The binder covers a largely helical face of the MT0933-like antitoxin protein from Clostridium gasigenes, where methionine, leucine and alanine side chains lie among lysines and glutamates. It is a minibinder of 93 residues. Both the structures and the effects on binding described here come from computation, with nothing measured.

Target sequence: MGMDELDSKMKRLYNDIKSGEVTKEIAQEATEAMHGIEKMGGEAKEKFGGMMDDMKDGLKKIKNKF

Starting binder: MKKISKEIWDDIIDLLISMMDKNDDYEERNKKLRNILIKLLKKSKSKKHKKVFRKMIDVTEKKLSGDPNSPELNEKLNEYFSEFFKLLKEEDQ

Predicted starting complex, target first:
């Protein structure tokens, strides 16, 4: 997976989380995106760190809604 | 299994939050995943689903007894995740 493909996956995941609807697709999207970040290492973590922080907040809101 | 219970779904969300944490705690992630899989194994009535959950538990236990960030075991576990999420969708239908 290249950086452009990872960026697309991260943006889709971010938008899905911000929509507030939790689906099994979000869990799969998150797993794939985080696997890509793990494989690319620190550069990817720095690039997407802000999005990852926002996603954590979004997930906490979704969890509190259930 | 009818629907994924709120408890298991909350645990899955907690795992996702942990995976997005900048401070990687690979041991904690493996423990969280293993606990989710054990709960799913106990609740599932499908032999097919249970087989996958047991295999994933085996991988998490190997990671916990050795290197929780083993590249070999990470790839093996990742191969199961596609099937895992398919099984979760089937359990919700």
């Amino acid at each position: 997976m290249g950086m452009d493909e990872l960026d697309s996956k991260m943006k889709r995941l971010y938008n899905d989380i911000k929509s507030g609807e939790v689906t099994k697709e979000i869990a799969q999207e998150a797993t794939e995106a985080m696997h890509g970040i793990e494989k690319m290492g620190g550069e990817a973590k720095e690039k997407f760190g802000g999005m990852m922080d926002d996603m954590k907040d979004g997930l906490k809101k979704i969890k509190n809604k259930f | 299994m009818k629907k994924i219970s709120k408890e298991i779904w909350d645990d899955i969300i907690d795992l996702l939050i942990s995976m997005m944490d900048k401070n990687d705690d690979y041991e904690e992630r493996n423990k969280k995943l293993r606990n989710i899989l054990i709960k799913l194994l106990k609740k599932s009535k499908s032999k097919k689903h249970k087989k996958v959950f047991r295999k994933m538990i085996d991988v998490t236990e190997k990671k916990l007894s050795g290197d929780p960030n083993s590249p070999e075991l990470n790839e093996k576990l990742n191969e199961y995740f596609s099937e895992f999420f398919k099984l979760l969708k089937e359990e919700d239908q």

The binder's first helix lies across the target from Val22 to Met34 and from Met52 to Lys63, while its fourth follows the stretch from Lys24 to His35. Each trial makes one or two swaps in the parent, the best design so far, and is judged against it.

## Trial 1: Ile13Leu/Ile17Leu

In the binder's first helix, Ile13 rests on target Leu59, and Ile17 on Lys56, Leu59 and Lys60. Turning both into leucine is predicted to destabilize the complex severely, and the model finds no reliable pose. Leucine is similarly hydrophobic but branches farther from the backbone, so shape probably matters here, though either swap could be responsible.

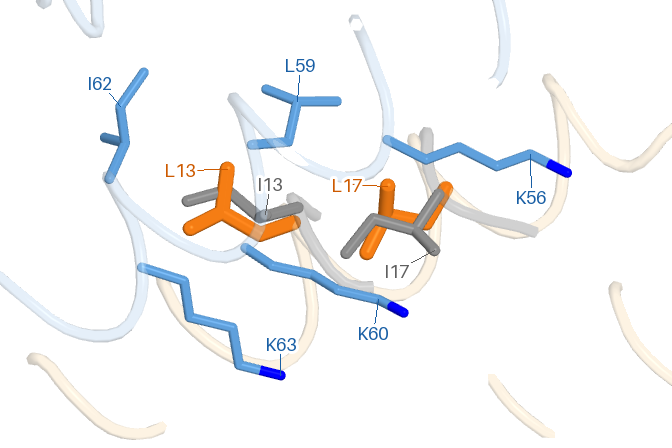
Ile13Leu/Ile17Leu beside target Lys56, Leu59, Lys60 and Lys63, with old side chains gray, new ones orange and target residues blue. The close-ups each come from a single predicted structure, whose polar contacts are dashed; some don't hold up in repeat predictions, and the text doesn't count them.

## Trial 2: Ile17Trp/Asn78Leu

Binder Ile17, against target Leu59 and its flanking lysines, becomes tryptophan, while Asn78 in the fourth helix, hydrogen-bonded to target His35, becomes leucine. The variant is far less likely to bind, by the model, and has no dependable placement. The bulky ring may crowd the target helix, or leucine may be a poor neighbor for histidine.

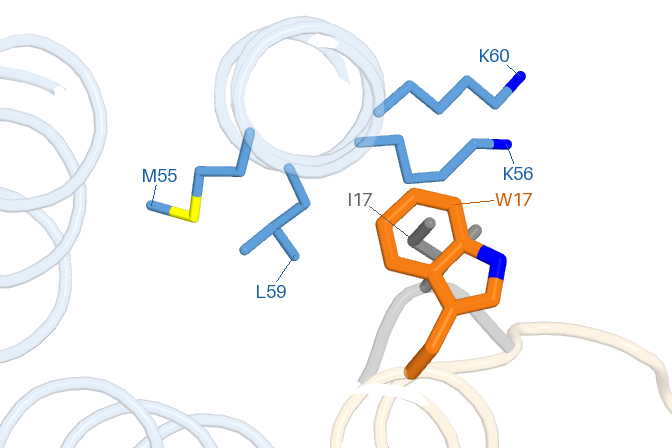
Ile17Trp near target Met55, Lys56, Leu59 and Lys60, with the variant laid onto the parent's pose.

## Trial 3: Ser82Gly

Ser82, in the binder's fourth helix, only grazes target Gln28. Glycine here is predicted to weaken binding, and the pose becomes uncertain. So little contact is at stake that the likelier cause is glycine's flexibility loosening the helix.

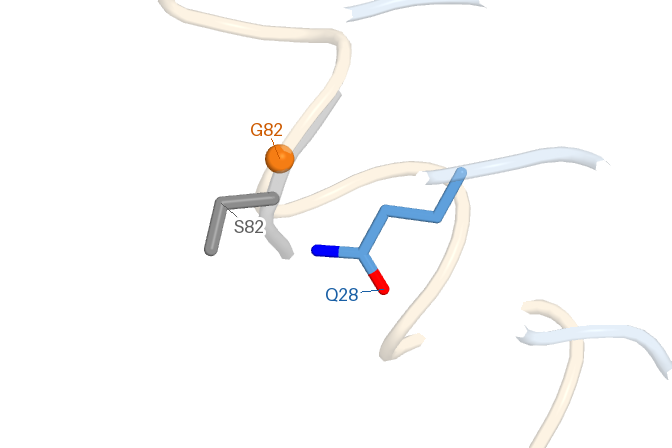
Ser82Gly opposite target Gln28.

## Trial 4: Glu75Met

Earlier in that helix, binder Glu75 just reaches target Lys39. With methionine the design is less likely to bind, by the model, which cannot place it with confidence. Even a glancing carboxylate may supply useful attraction to the lysine.

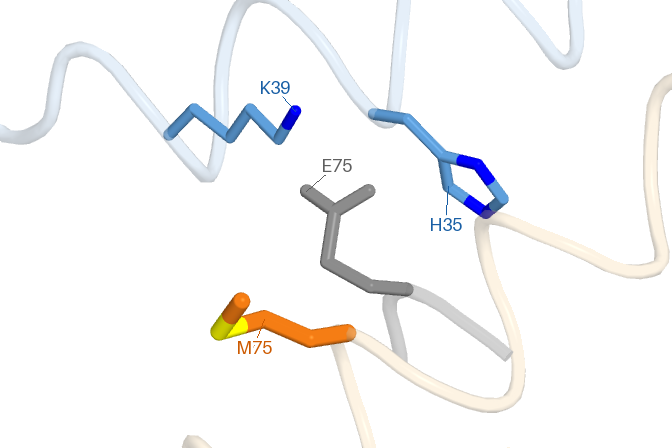
Glu75Met near target His35 and Lys39.

## Trial 5: Asn69Phe

Asn69 sits in a binder loop with no consistent target contact. Phenylalanine leaves predicted binding essentially unchanged. The ring finds no lasting partner either, which probably explains the indifference, and the parent is retained.

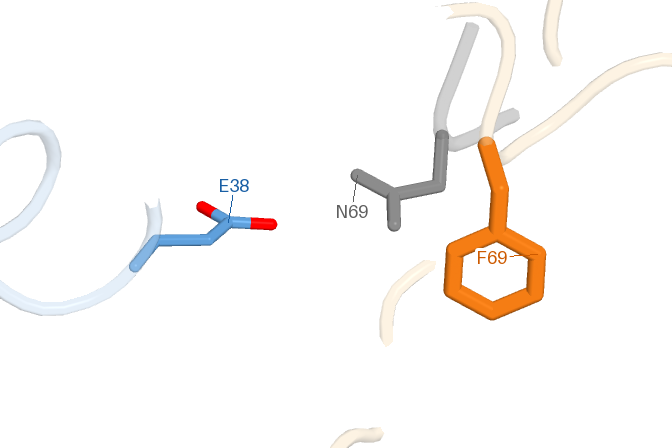
Asn69Phe, shown with target Glu38.

## Trial 6: Met20Gly

From the binder's first helix, Met20 reaches target Met34, Met52, Met55, Lys56 and Leu59. Removing its side chain is predicted to weaken binding drastically, and no convincing pose remains. Methionine is flexible enough to fill an irregular hydrophobic hollow between helices, and glycine presumably leaves that space empty.

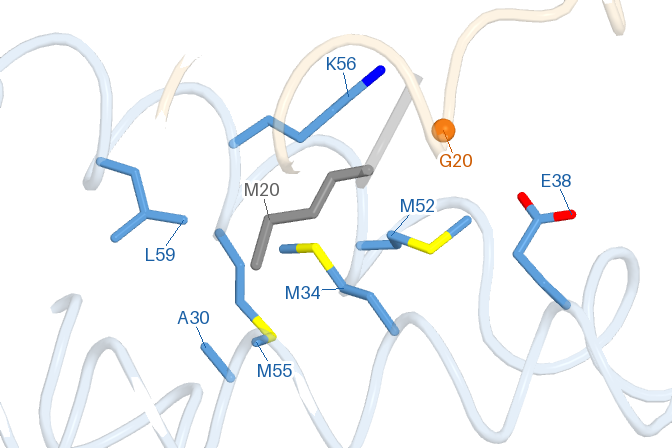
Met20Gly amid target Met34, Met52, Met55, Lys56 and Leu59.

## Trial 7: Ile12Val/Lys22Gly

Binder Ile12, in the first helix, makes no regular target contact, whereas Lys22 in the following loop lies on target Gly49 and forms a salt bridge with Asp53. Shortening both is predicted to destabilize the complex greatly, leaving the pose unresolved. Glycine gives up the loop's side-chain contacts and valine may loosen the binder's own packing, but the two effects cannot be separated.

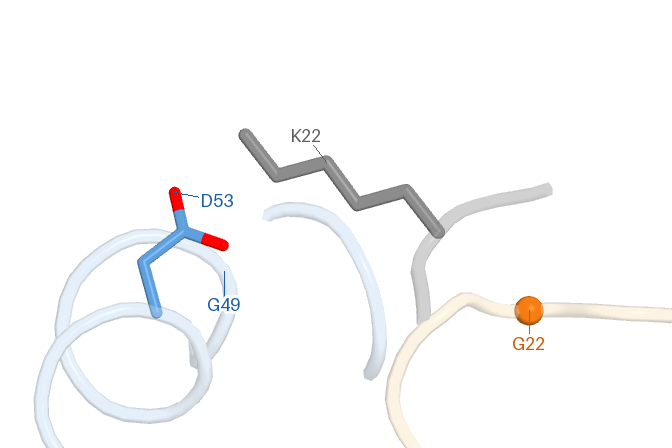
Lys22Gly beside target Gly49 and Asp53.

## Trial 8: Lys22Phe

The same binder lysine, with its contacts to target Gly49 and Asp53, now becomes phenylalanine. This is predicted to stabilize the complex, and the variant becomes the parent.

The ring settles against target Met34, Ile37, Glu38, Lys45 and Met52, extending the hydrophobic patch that binder Met20 occupies. Binder Leu16 also gains target Leu59. The added burial apparently outweighs several costs: the salt bridges to Asp53 and Lys45 disappear, as does the hydrogen bond from binder Asn78 to His35, and binder Arg29 comes near the like-charged Lys45.

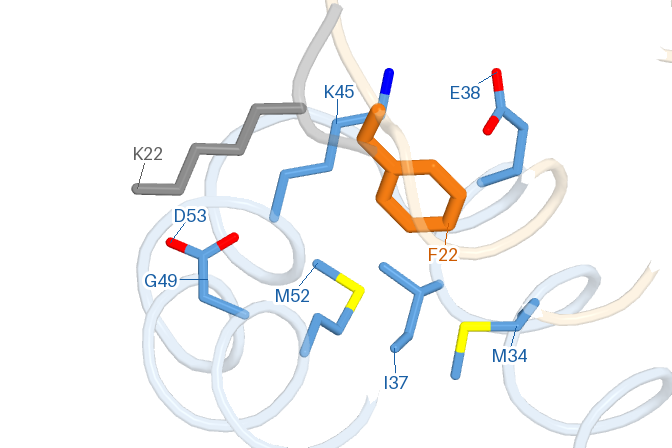
Lys22Phe with target Met34, Ile37, Glu38, Lys45, Met52 and Asp53.

## Trial 9: Met19Arg

Met19, in the binder's first helix, leans on target Thr31 and Met34. Arginine is predicted to strengthen binding and is carried forward. It gives up Thr31 but keeps Met34 and adds a salt bridge with Glu38. That seems well suited to the rim of a hydrophobic patch, where the aliphatic stem can pack while the charged tip reaches an acid.

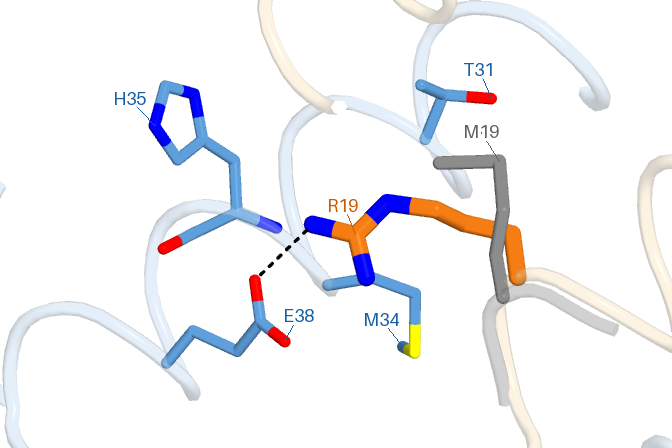
Met19Arg beside target Thr31, Met34 and Glu38.

## Trial 10: Leu16His/Phe85Ala

Binder Leu16 touches target Ala27 and Leu59 from the first helix, and Phe85 covers Ala27, Gln28 and Thr31 from the fourth. Swapping them for histidine and alanine makes the design much less likely to bind, by the model. His16 keeps only Ala27, and Ala85 only Gln28. Thinner hydrophobic packing is the probable cause, although neither swap can be blamed alone.

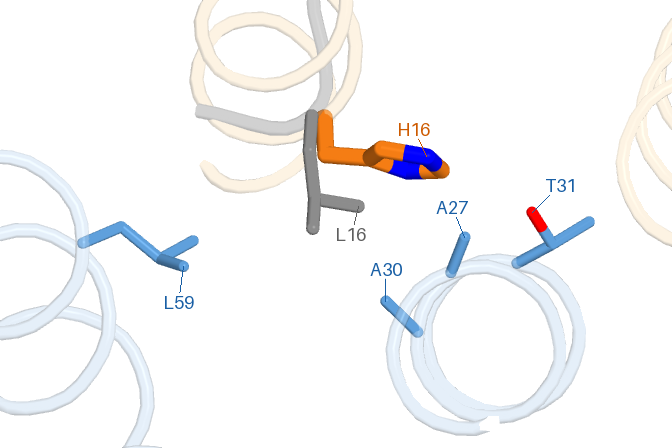
Leu16His near target Ala27, Ala30, Thr31 and Leu59.

## Trial 11: Asp10Ser

Asp10, early in the binder's first helix, lies against target Lys63. Serine makes no appreciable difference to predicted binding and is not kept. It merely brushes Lys63 and Phe66, while binder Trp9 and Ile13 pick up Phe66. These changes may cancel, and the negative charge appears dispensable.

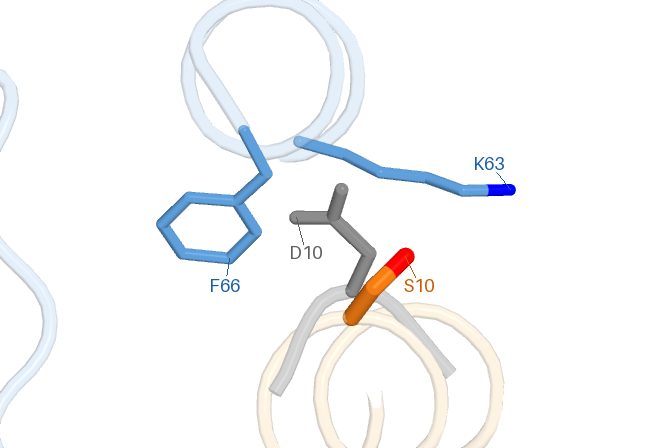
Asp10Ser next to target Lys63 and Phe66.

## Trial 12: Glu75Tyr

In the current parent, binder Glu75 hydrogen-bonds to target His35. Tyrosine is predicted to weaken binding sharply. The ring hardly meets His35, and although binder Asn78 regains its hydrogen bond there, binder Phe22 loses target Glu38. Together with the methionine result, this suggests that the position benefits from a carboxylate facing His35 and Lys39.

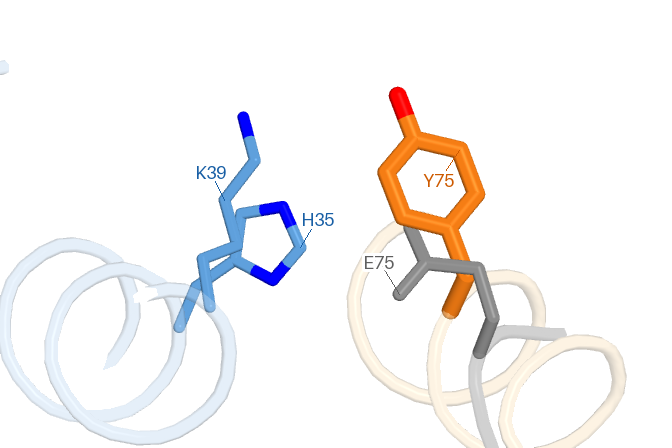
Glu75Tyr facing target His35 and Lys39.

## Trial 13: Asn78Asp

Binder Asn78 now rests against target His35 without a hydrogen bond. Aspartate, nearly identical in shape, is predicted to destabilize the complex substantially. It does bond to His35, but binder Glu75 stops doing so, and the contacts of binder Ile4 with target Lys24 and of Lys89 with Gln28 vanish. Two acids a helical turn apart may repel each other and compete for one histidine.

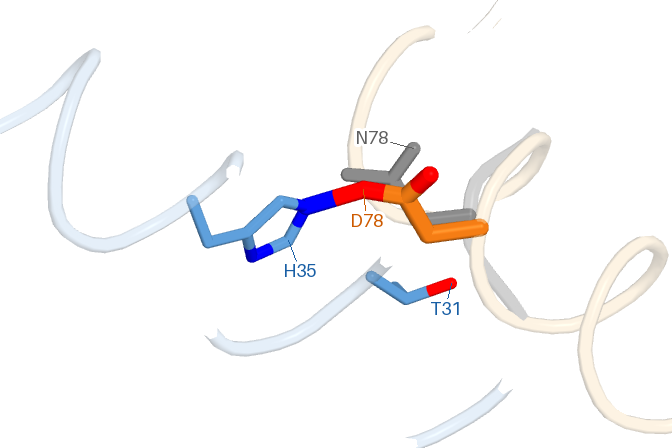
Asn78Asp near target Thr31 and His35, with the parent binder laid onto the new pose.

## Trial 14: Phe85Asp

Binder Phe85, spread over target Ala27, Gln28 and Thr31, becomes aspartate with no accompanying swap. By the model, binding is far less likely. Asp85 still touches Ala27 and Gln28 and even hydrogen-bonds to Thr31, while binder Lys89 loses its bond to Gln28. One hydrogen bond probably cannot pay for removing a broad ring and partly burying a charge.

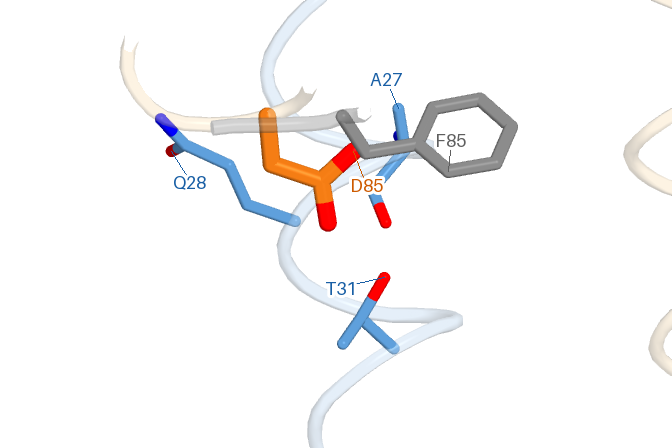
Phe85Asp against target Ala27, Gln28 and Thr31.

## Trial 15: Trp9Tyr/Tyr26His

Trp9, in the binder's first helix, lies along target Val22, Thr23 and Lys24, while Tyr26 in the second has no persistent target contact. The two swaps together are predicted to stabilize the complex, and both enter the parent.

Tyr9 hydrogen-bonds to the backbone of Val22 and packs against Val22 and Ile62, whereas His26 only skims Glu38. The binder's N-terminal segment also engages: Lys2 makes a backbone-to-backbone hydrogen bond with target Lys24, and Ile4 gains Val22 and Thr23. The smaller ring at position 9 plausibly makes room for this, but neither swap is tested alone.

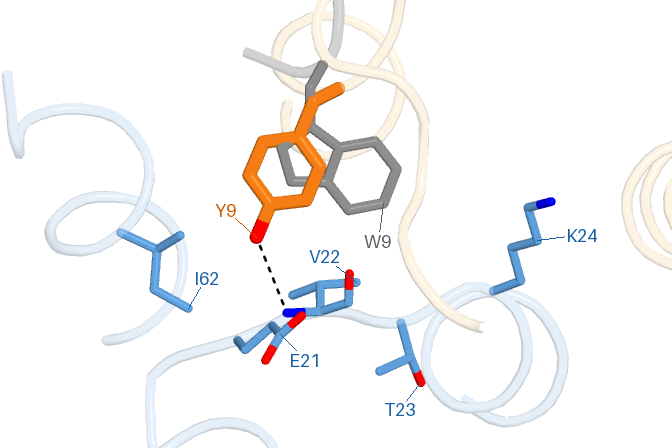
Trp9Tyr with target Val22, Thr23, Lys24 and Ile62.

## Trial 16: Asp92Trp

At the end of the binder's fourth helix, Asp92 forms a salt bridge with target Lys24. With tryptophan, a large weakening of binding is predicted. The ring packs against Lys24, but the charge pair is gone, as are the new contacts of binder Lys2 and Ile4. The aspartate may hold Lys24 in place for that segment, or the ring may crowd the segment out.

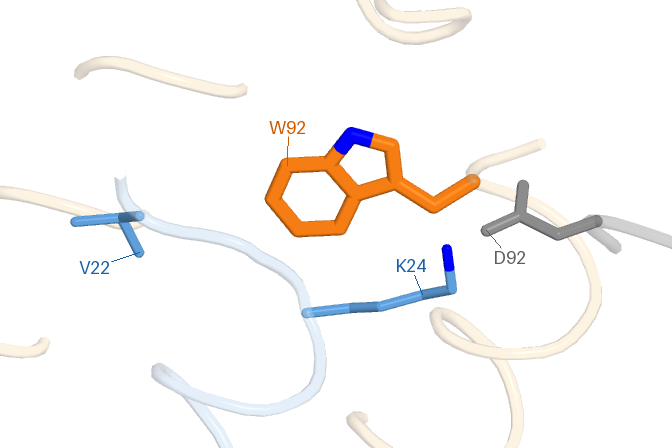
Asp92Trp near target Val22 and Lys24, with the parent binder laid onto the new pose.

## Trial 17: Asp10Thr

Binder Asp10, still against target Lys63, is replaced by threonine. The variant is more likely to bind, by the model, and is kept. Thr10 packs on both Lys63 and Phe66, binder Lys6 and Tyr9 also gain Phe66, and Leu16 gains Ala30. Threonine's extra methyl may supply packing that serine could not, though serine was tried in an earlier parent.

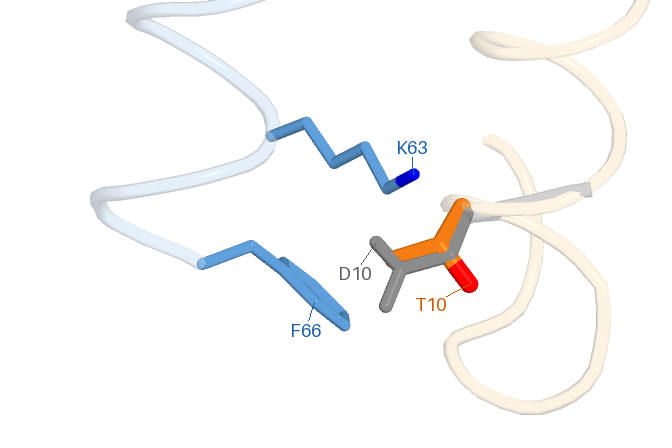
Asp10Thr beside target Lys63 and Phe66.

## The resulting design

The best design carries Trp9Tyr/Asp10Thr/Met19Arg/Lys22Phe/Tyr26His. It is predicted to bind much more strongly than the starting binder, and the model is confident of its interface.

Final binder: MKKISKEIYTDIIDLLISRMDFNDDHEERNKKLRNILIKLLKKSKSKKHKKVFRKMIDVTEKKLSGDPNSPELNEKLNEYFSEFFKLLKEEDQ

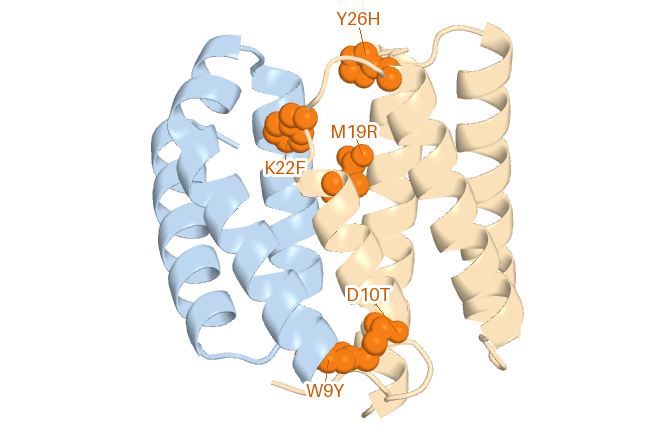
The final complex, with the target pale blue, the binder pale orange and the side chains that differ from the start as orange spheres.

## What this target wants

The predictions favor a well-filled hydrophobic center. Binder Met20 and an aromatic ring at position 22 cover the patch around target Met34 and Met52, and Phe85 covers Ala27 to Thr31. Ile13, Leu16 and Ile17 surround target Leu59 and look worth preserving, though they were changed only in double swaps. Near the target's Val22 loop and C-terminus, the model prefers Thr10 against Phe66 and, with His26 also present, Tyr9 reaching the Val22 backbone.

At the rim, the predictions favor complementary charges: binder Glu75 by target His35 and Lys39, Asp92 by Lys24, and arginine at position 19 near Glu38, although in the final model Arg19 retains only Met34 and binder Arg29 makes that salt bridge. Position 78 fares best as a neutral asparagine. The predictions argue against glycine in the contacting helices, aspartate at 78 or 85, and large rings in place of the rim acids. A new hydrogen bond is not enough when the surrounding contacts suffer for it.